# A nanobody against a Verrucomicrobiota CoA-binding protein

Target, a CoA-binding protein from Verrucomicrobiota: MIMMFAMNQVVGIIGASDNPDRYAFLAAESLMCKGFQVLLINPYKKNILGKPCYTSLLEAPLRAETITVYVNSERFKGHLKSIIELKPSRIIFNPGTESPECYSALHESGIQVVEDCTLIMLDSDTFKTY

Starting nanobody, numbered sequentially along the chain: QVKLEESGGGSVQAGGSLRLSCAASGHTSRLPLWGWFRQVPGKEREGVARIYGLLGSTWYADSVRDRFTISQDNAKNTVYLQMNSLKLEDTAIYYCTLIDYTSMSEEDQEYVWGQGTQVTVSS

The predicted pose of the binder on its target:
Amino acid sequence: MIMMFAMNQVVGIIGASDNPDRYAFLAAESLMCKGFQVLLINPYKKNILGKPCYTSLLEAPLRAETITVYVNSERFKGHLKSIIELKPSRIIFNPGTESPECYSALHESGIQVVEDCTLIMLDSDTFKTY
Amino acid sequence: QVKLEESGGGSVQAGGSLRLSCAASGHTSRLPLWGWFRQVPGKEREGVARIYGLLGSTWYADSVRDRFTISQDNAKNTVYLQMNSLKLEDTAIYYCTLIDYTSMSEEDQEYVWGQGTQVTVSS
């Protein structure tokens, strides 16, 4: 397999789902299909898609470089502290997940805040260059 | 608001085929998430197939994999379900759904549902 090093980036999915009717489910499948390692974060689940599901990003065995958010702003607040401690390179707020009250803290921690659709970024090959 | 109209249901003998259609009118997004669900009276609705409009990727329930094919015509805002090798257990009311990507959060995703179309498979 000839894959560029960027294809092995670790992506954390907050709001991971085993429900095929959810965009988080499609995002997990699309990321894995494109060669990314995914960390599944959902405090209400233990396993999703045959993989472990963690309650927080700090409990995962790998360090996420990119976070993609599939929870609303109310639930996102519960993840803010662990994200700031983790200091990923960027966090992507998909449509309907925008949490602007948290953006100042994220920026102060050196985390790039992106308001965009992960699925569109993957489809248009802009996910890696953003 | 978006409205969905299903067609193509009916009665067929086991082993036969049917093609369901569902057309949307009103607003449609660039990323429509189409689905087919079915419901047997007295049971919960179950997902049958989904297609992700922009990406074209599909999902099928295990019970229908390799027998049913979902497809779309984005120019006509229409989704199809080709049902082959039909079995008695496929008898159900089939519902078309559309999920707009206005919100992609787990909590706030909203379905638009059709009225349903009956599929009856007899021996």
């Amino acid at each position: 397999m000839i894959m560029m090093f960027a294809m092995n980036q670790v992506v954390g999915i907050i709001g991971a789902s085993d429900n095929p009717d959810r965009y988080a489910f499609l995002a997990a499948e699309s990321l894995m299909c494109k060669g990314f390692q995914v960390l599944l974060i959902n405090p209400y689940k233990k396993n999703i898609l045959g993989k472990p599901c963690y309650t927080s990003l700090l409990e995962a065995p790998l360090r996420a470089e990119t976070i993609t958010v599939y929870v609303n702003s109310e639930r996102f607040k519960g993840h803010l502290k662990s994200i700031i401690e983790l200091k990923p390179s960027r966090i992507i707020f998909n449509p309907g997940t925008e949490s602007p009250e948290c953006y100042s803290a994220l920026h102060e921690s050196g985390i790039q805040v992106v308001e965009d659709c992960t699925l569109i970024m993957l489809d248009s090959d802009t996910f890696k260059t953003y | 608001q978006v409205k969905l109209e299903e067609s193509g249901g009916g009665s067929v003998q086991a082993g036969g085929s049917l093609r369901l259609s569902c057309a949307a009118s009103g607003h449609t997004s660039r990323l429509p998430l189409w689905g087919w669900f079915r419901q047997v009276p007295g049971k919960e609705r179950e997902g049958v197939a989904r297609i992700y409009g922009l990406l074209g990727s599909t999902w099928y329930a295990d019970s229908v994999r390799d027998r049913f094919t979902i497809s779309q015509d984005n120019a006509k805002n229409t989704v199809y379900l080709q049902m082959n090798s039909l079995k008695l257990e496929d008898t159900a009311i089939y519902y078309c759904t559309l999920i707009d990507y206005t919100s992609m959060s787990e909590e706030d995703q909203e379905y638009v549902w059709g009225q349903g179309t009956q599929v009856t498979v007899s021996s």

All structures here are computed, and each substitution's effect is inferred from the predicted interface rather than measured.

## W59V

What happens when valine replaces the binder's W59 in CDR2?

The variant is predicted to destabilize the complex. W59 rests against target P20, and valine probably lacks the reach to cover that ring. The variant yields no reliable structure to check this against, and the starting design remains the running best.

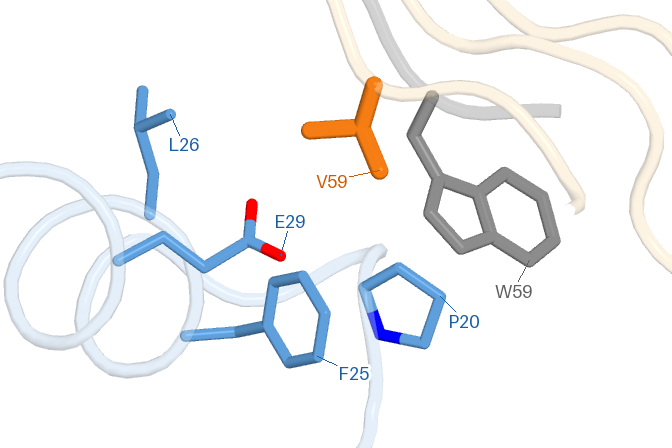
W59V beside target P20, F25, L26 and E29, with the old side chain gray, the new one orange and the target blue. In every panel, a dashed line is a polar contact in that particular model; the discussion ignores those that don't recur across predictions.

## R50H + D100F

How do histidine in CDR2 and phenylalanine in CDR3 fare together?

They are predicted to destabilize the complex and are dropped. Binder R50 forms a salt bridge with target D21, while D100 only grazes target Y23. Shorter and mostly uncharged, histidine is unlikely to preserve that bridge, though the new binding mode is uncertain and either substitution could be responsible.

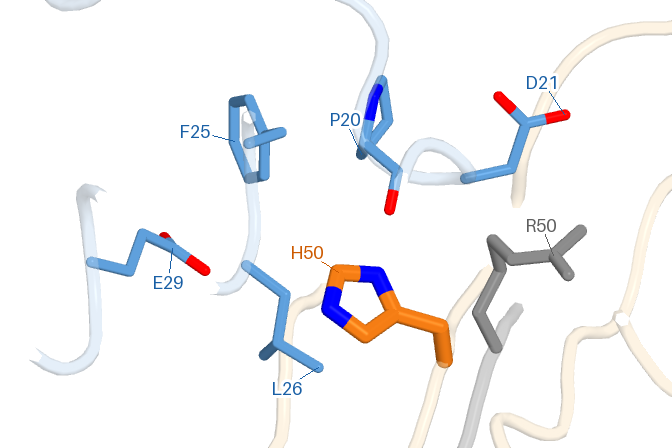
R50H near target P20, D21 and F25.

## Y52M + E107R

What comes of methionine in CDR2 and a charge reversal in CDR3?

Predicted stability falls, and no dependable pose emerges. Binder Y52 touches target L26 and hydrogen-bonds to the P20 backbone. Binder E107 lies against target V71 and N72 and forms a salt bridge with R75. Arginine would face a like charge there, a plausible cost that cannot be separated from losing the aromatic ring.

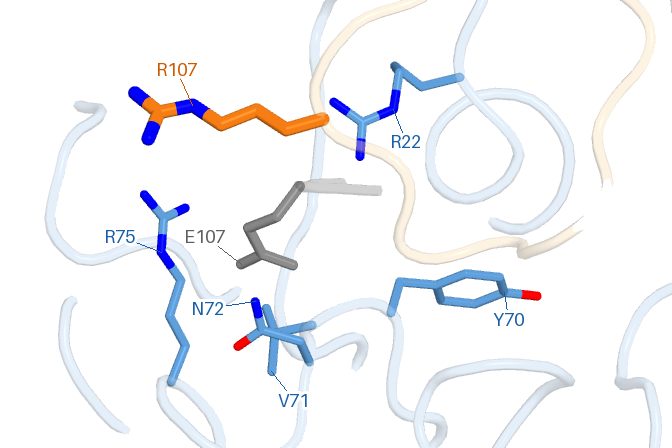
E107R near target V71, N72 and R75.

## L55W

What does tryptophan do at CDR2 position 55?

It is predicted to destabilize the complex, so leucine stays. Binder L55 leans on target D123 in a helix. The larger ring may be hard to accommodate, but its placement is too uncertain to tell.

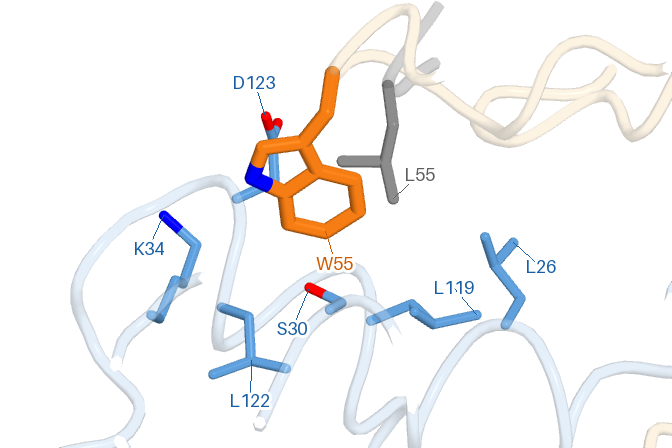
L55W near target L119, L122 and D123.

## L54Y + M104W

And aromatic residues at these CDR2 and CDR3 positions?

The modelled complex is less stable, with no trustworthy arrangement of the chains. Binder L54 touches target D123. Binder M104 nestles among target Y23, Y70, N94, P95 and C117, with a backbone hydrogen bond to P95. Flexible methionine may fit this enclosure better than rigid tryptophan, although L54Y could also contribute.

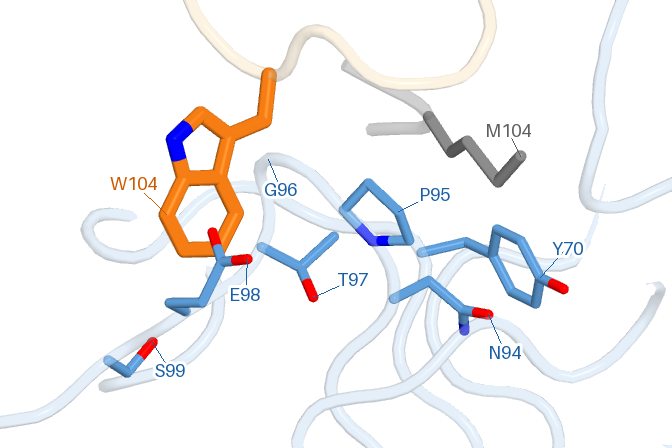
M104W near target Y70, N94 and P95, with the variant laid onto the earlier design's pose.

## S105A

What is the effect of removing this CDR3 hydroxyl?

Predicted stability is essentially unchanged. Alanine sits against target V71 and N72 just as serine does, suggesting that the hydroxyl adds little. Elsewhere contacts reshuffle, with binder L33 moving from target Y23 to D21. The starting design is still the running best.

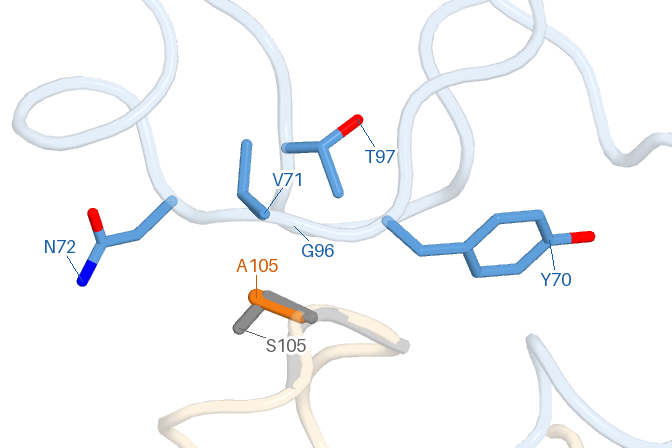
S105A beside target V71 and N72.

## D100F + S103I

How does the complex respond to two hydrophobic substitutions in CDR3?

The pair is predicted to destabilize it. Binder D100 and S103 only brush the target, at Y23 and at P95 and G96 respectively. These slight contacts do not explain the loss, and the variant has no reliable pose.

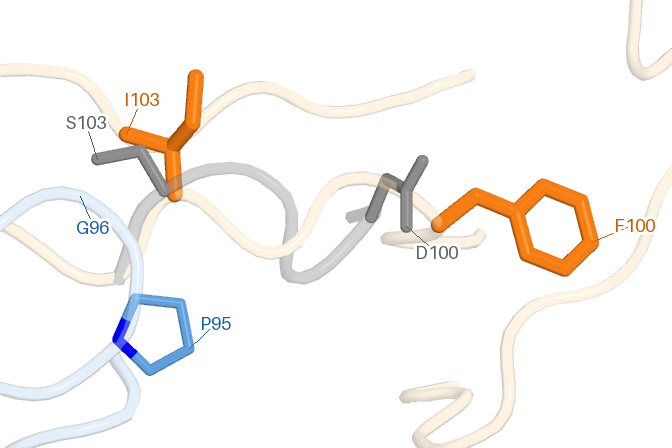
S103I and D100F, with target P95 and G96.

## L33K + D100Y

What about lysine in CDR1 with tyrosine in CDR3?

A large destabilization is predicted, and the binder cannot be placed with confidence. Its L33 lies against target Y23, which D100 also skims. Burying a charge in place of leucine could be costly. However, every variant with an aromatic residue at 100 fares worse, so that substitution is also suspect.

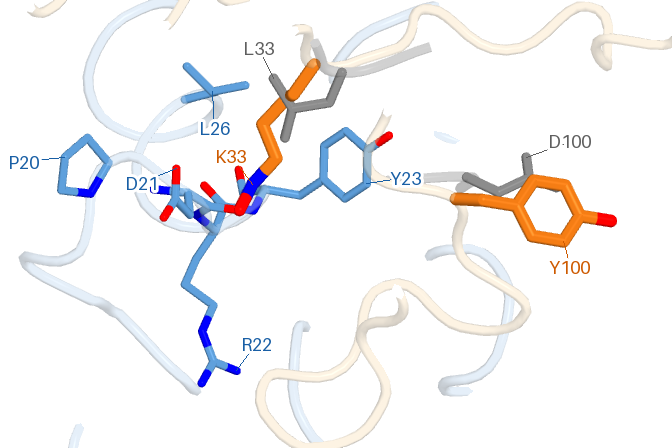
L33K and D100Y, with target D21, Y23 and L26.

## M104I + D108S

Where do isoleucine and serine at these CDR3 positions lead?

They are predicted to destabilize the complex greatly, leaving its geometry unresolved. Binder D108 hardly meets target N72, whereas M104 is surrounded by target residues including Y70 and P95. As with tryptophan, a poorer fit than unbranched methionine is plausible, but neither variant changes 104 alone.

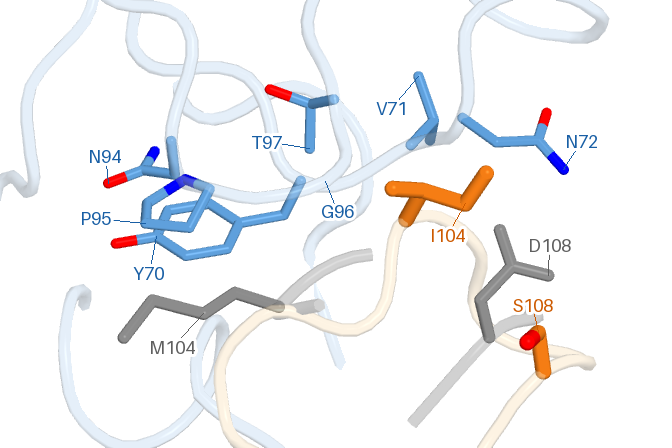
M104I and D108S near target Y70, N72 and P95, with the variant laid onto the earlier design's pose.

## T102S

What follows from trimming a methyl group at CDR3 position 102?

The modelled complex is about as stable as before. Both threonine and serine only skirt target P95 and G96, so the methyl appears to contribute little. T102 is retained.

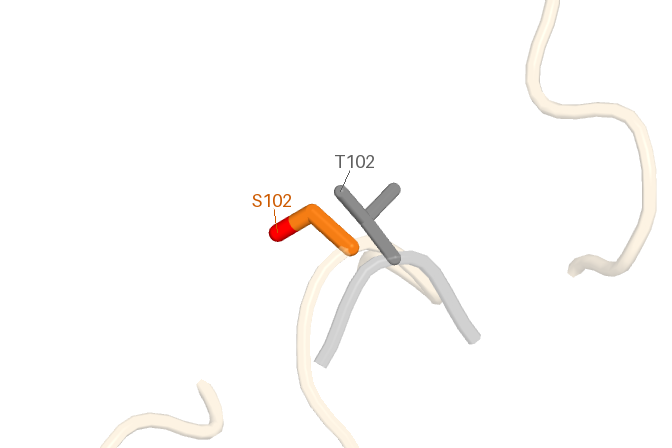
T102S, with no target residue close enough to be drawn.

## P32A

What happens when alanine replaces proline in CDR1?

This is predicted to stabilize the complex greatly, and it becomes the running best. P32 has no consistent target contact, and A32 merely grazes target Y23, so the gain is probably indirect. Removing proline's backbone constraint may let the loops settle differently.

Binder L31 now reaches target C117, and L54 reaches L119. Binder E106 gives up its salt bridge with target R22 and gains a hydrogen bond to N42.

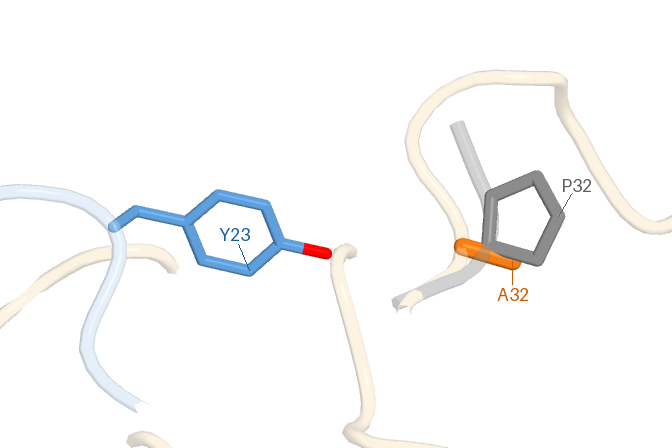
P32A beside target Y23.

## Y101S + E107D

With A32 in place, how do two smaller CDR3 side chains fare?

Together they are predicted to destabilize the complex and are not kept. Binder S101 still touches target Y23, but offers much less surface than tyrosine. D107 retains the salt bridge to target R75 and hydrogen-bonds to N72, yet loses contact with V71. Binder E106 also loses its bonds to target N42 and R75. Keeping the charge at 107 seems insufficient to offset these losses.

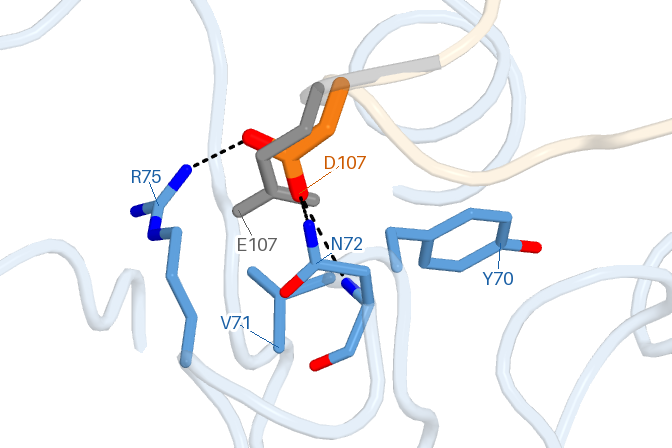
E107D near target V71, N72 and R75.

## Y52F + E106N

What results from removing a CDR2 hydroxyl and a CDR3 charge?

Predicted stability rises sharply, and both substitutions join the running best. Binder Y52 touches target L26 but no longer bonds to P20, and F52 contacts both L26 and Y23.

At binder position 106, asparagine keeps the backbone bond to target Y70. It trades glutamate's links with N42 and R75 for hydrogen bonds to the G15 backbone and, through its own backbone, to R22. A short neutral amide may suit these loops better, though the pair shares the credit.

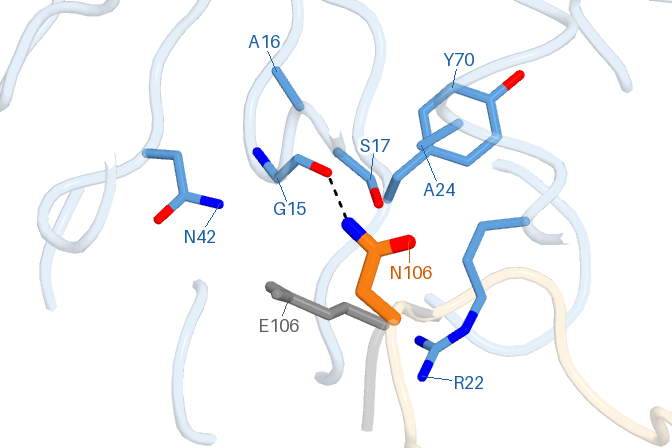
E106N among target G15, R22, N42 and Y70.

## F52N + S105A

How does asparagine in CDR2 combine with alanine in CDR3?

The combination is predicted to destabilize the complex, so the running best stands. Binder N52 keeps target L26 but loses Y23, while A105 preserves the contacts with target V71 and N72. Since S105A alone is neutral in the starting design, losing the aromatic ring is the likelier cause.

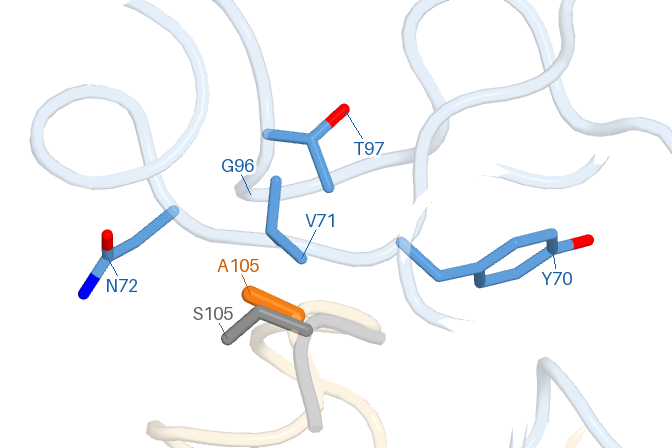
S105A next to target V71 and N72.

## L33I + L54E

What do isoleucine in CDR1 and glutamate in CDR2 bring?

They bring a steep drop in predicted stability and are discarded. Binder I33 touches target Y23 and L26 instead of D21. Binder L54 covers target L119 and I120, whereas E54 makes no lasting contact. An acid probably suits that hydrophobic patch poorly, especially near target D123, though the shift at 33 may also matter.

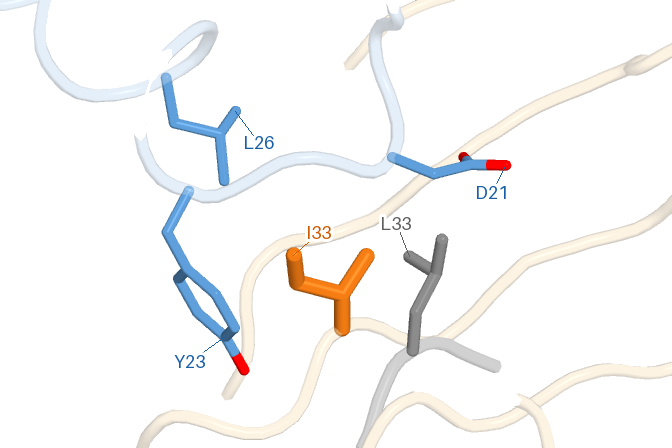
L33I near target D21, Y23 and L26.

## W34M + S57N

What about methionine in CDR1 with asparagine in CDR2?

This variant is predicted to stabilize the complex and becomes the running best. Binder S57 only brushes target L26, but the longer N57 settles against it and hydrogen-bonds to E29 and S30 on the same helix. These bonds offer a reasonable explanation. Neither W34 nor M34 steadily contacts the target, although an indirect contribution remains possible.

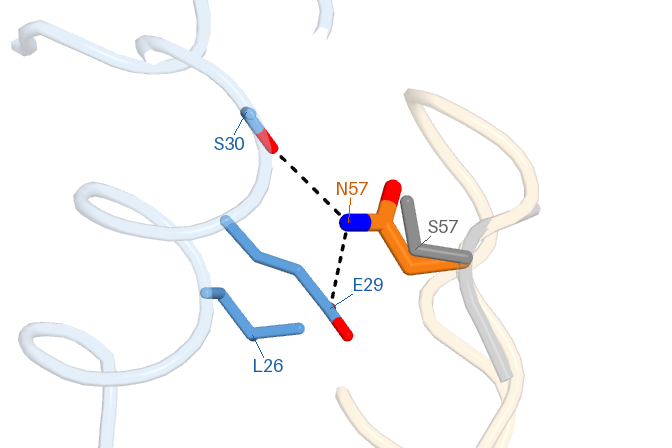
S57N near target L26, E29 and S30, with the old binder laid onto the new pose.

## L33W + T102I

How does the interface take tryptophan in CDR1 and isoleucine in CDR3?

The prediction is a much less stable complex, and neither is kept. Binder W33 retains target L26 but swaps D21 for Y23, and N57 loses its hydrogen bonds to target E29 and S30. Binder I102, like threonine, scarcely reaches target P95 and G96. The bulky tryptophan may displace CDR2, but it is not tested alone.

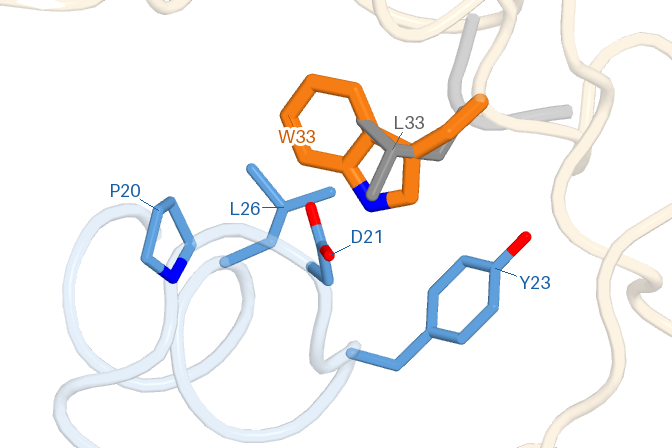
L33W near target D21, Y23 and L26.

## L54G + S103H

What comes of glycine in CDR2 and histidine in CDR3?

They are predicted to destabilize the complex, leaving the running best unchanged. Binder L54 lies across target L119, I120 and D123, while G54 only grazes D123. H103 stays as marginal to target P95 and G96 as serine. Binder L55 gains target L122, apparently too little to replace the lost hydrophobic contact.

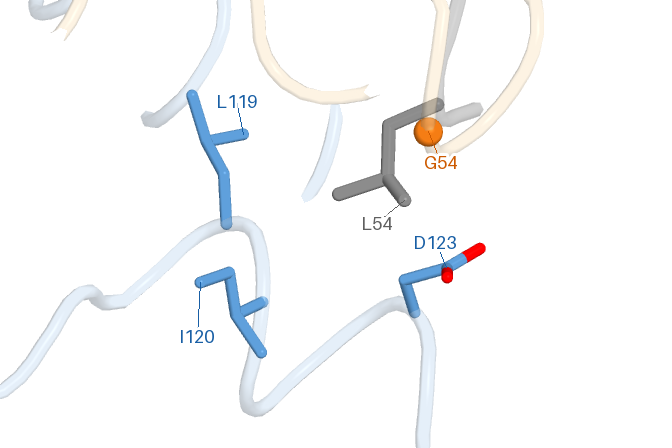
L54G near target L119, I120 and D123.

## What does this target want from a binder?

The best design carries P32A + W34M + Y52F + S57N + E106N. It has a confidently modelled interface and is predicted to form a far more stable complex than the starting nanobody.

Its sequence is: QVKLEESGGGSVQAGGSLRLSCAASGHTSRLALMGWFRQVPGKEREGVARIFGLLGNTWYADSVRDRFTISQDNAKNTVYLQMNSLKLEDTAIYYCTLIDYTSMSNEDQEYVWGQGTQVTVSS

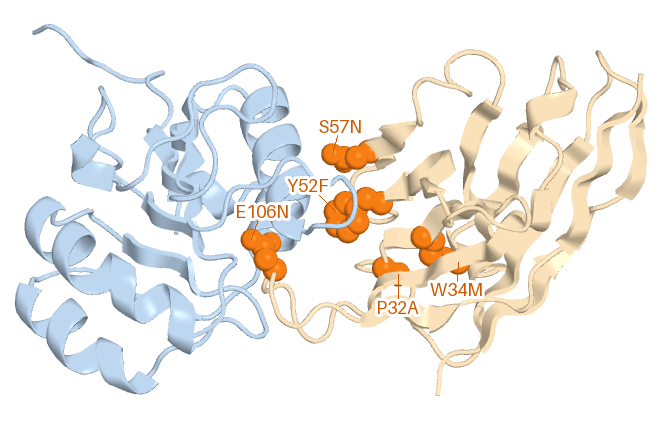
The final complex, with the target pale blue, the binder pale orange and side chains that differ from the start as orange spheres.

The predictions favor hydrophobic binder residues along the target's helices: L33 and aromatic F52 at L26, L54 at L119 and I120, L55 beside D123, and Y101 at Y23. On the target's loops, they favor the binder's broad W59 against P20 and flexible M104 between Y70 and P95.

Favored polar contacts pair binder R50 with target D21 and binder E107 with target R75. Neutral amides suit binder positions 57, facing target E29 and S30, and 106, facing the G15 backbone. Alanine is preferred to proline at binder position 32, the only gain traced to a single substitution.

On the binder, the predictions argue against shrinking W59, enlarging L55, replacing L33, L54 or M104 with the residues tried, placing an aromatic ring at 100, or reversing the charge at 107. Except at 55 and 59, these cautions come from paired substitutions and are less certain.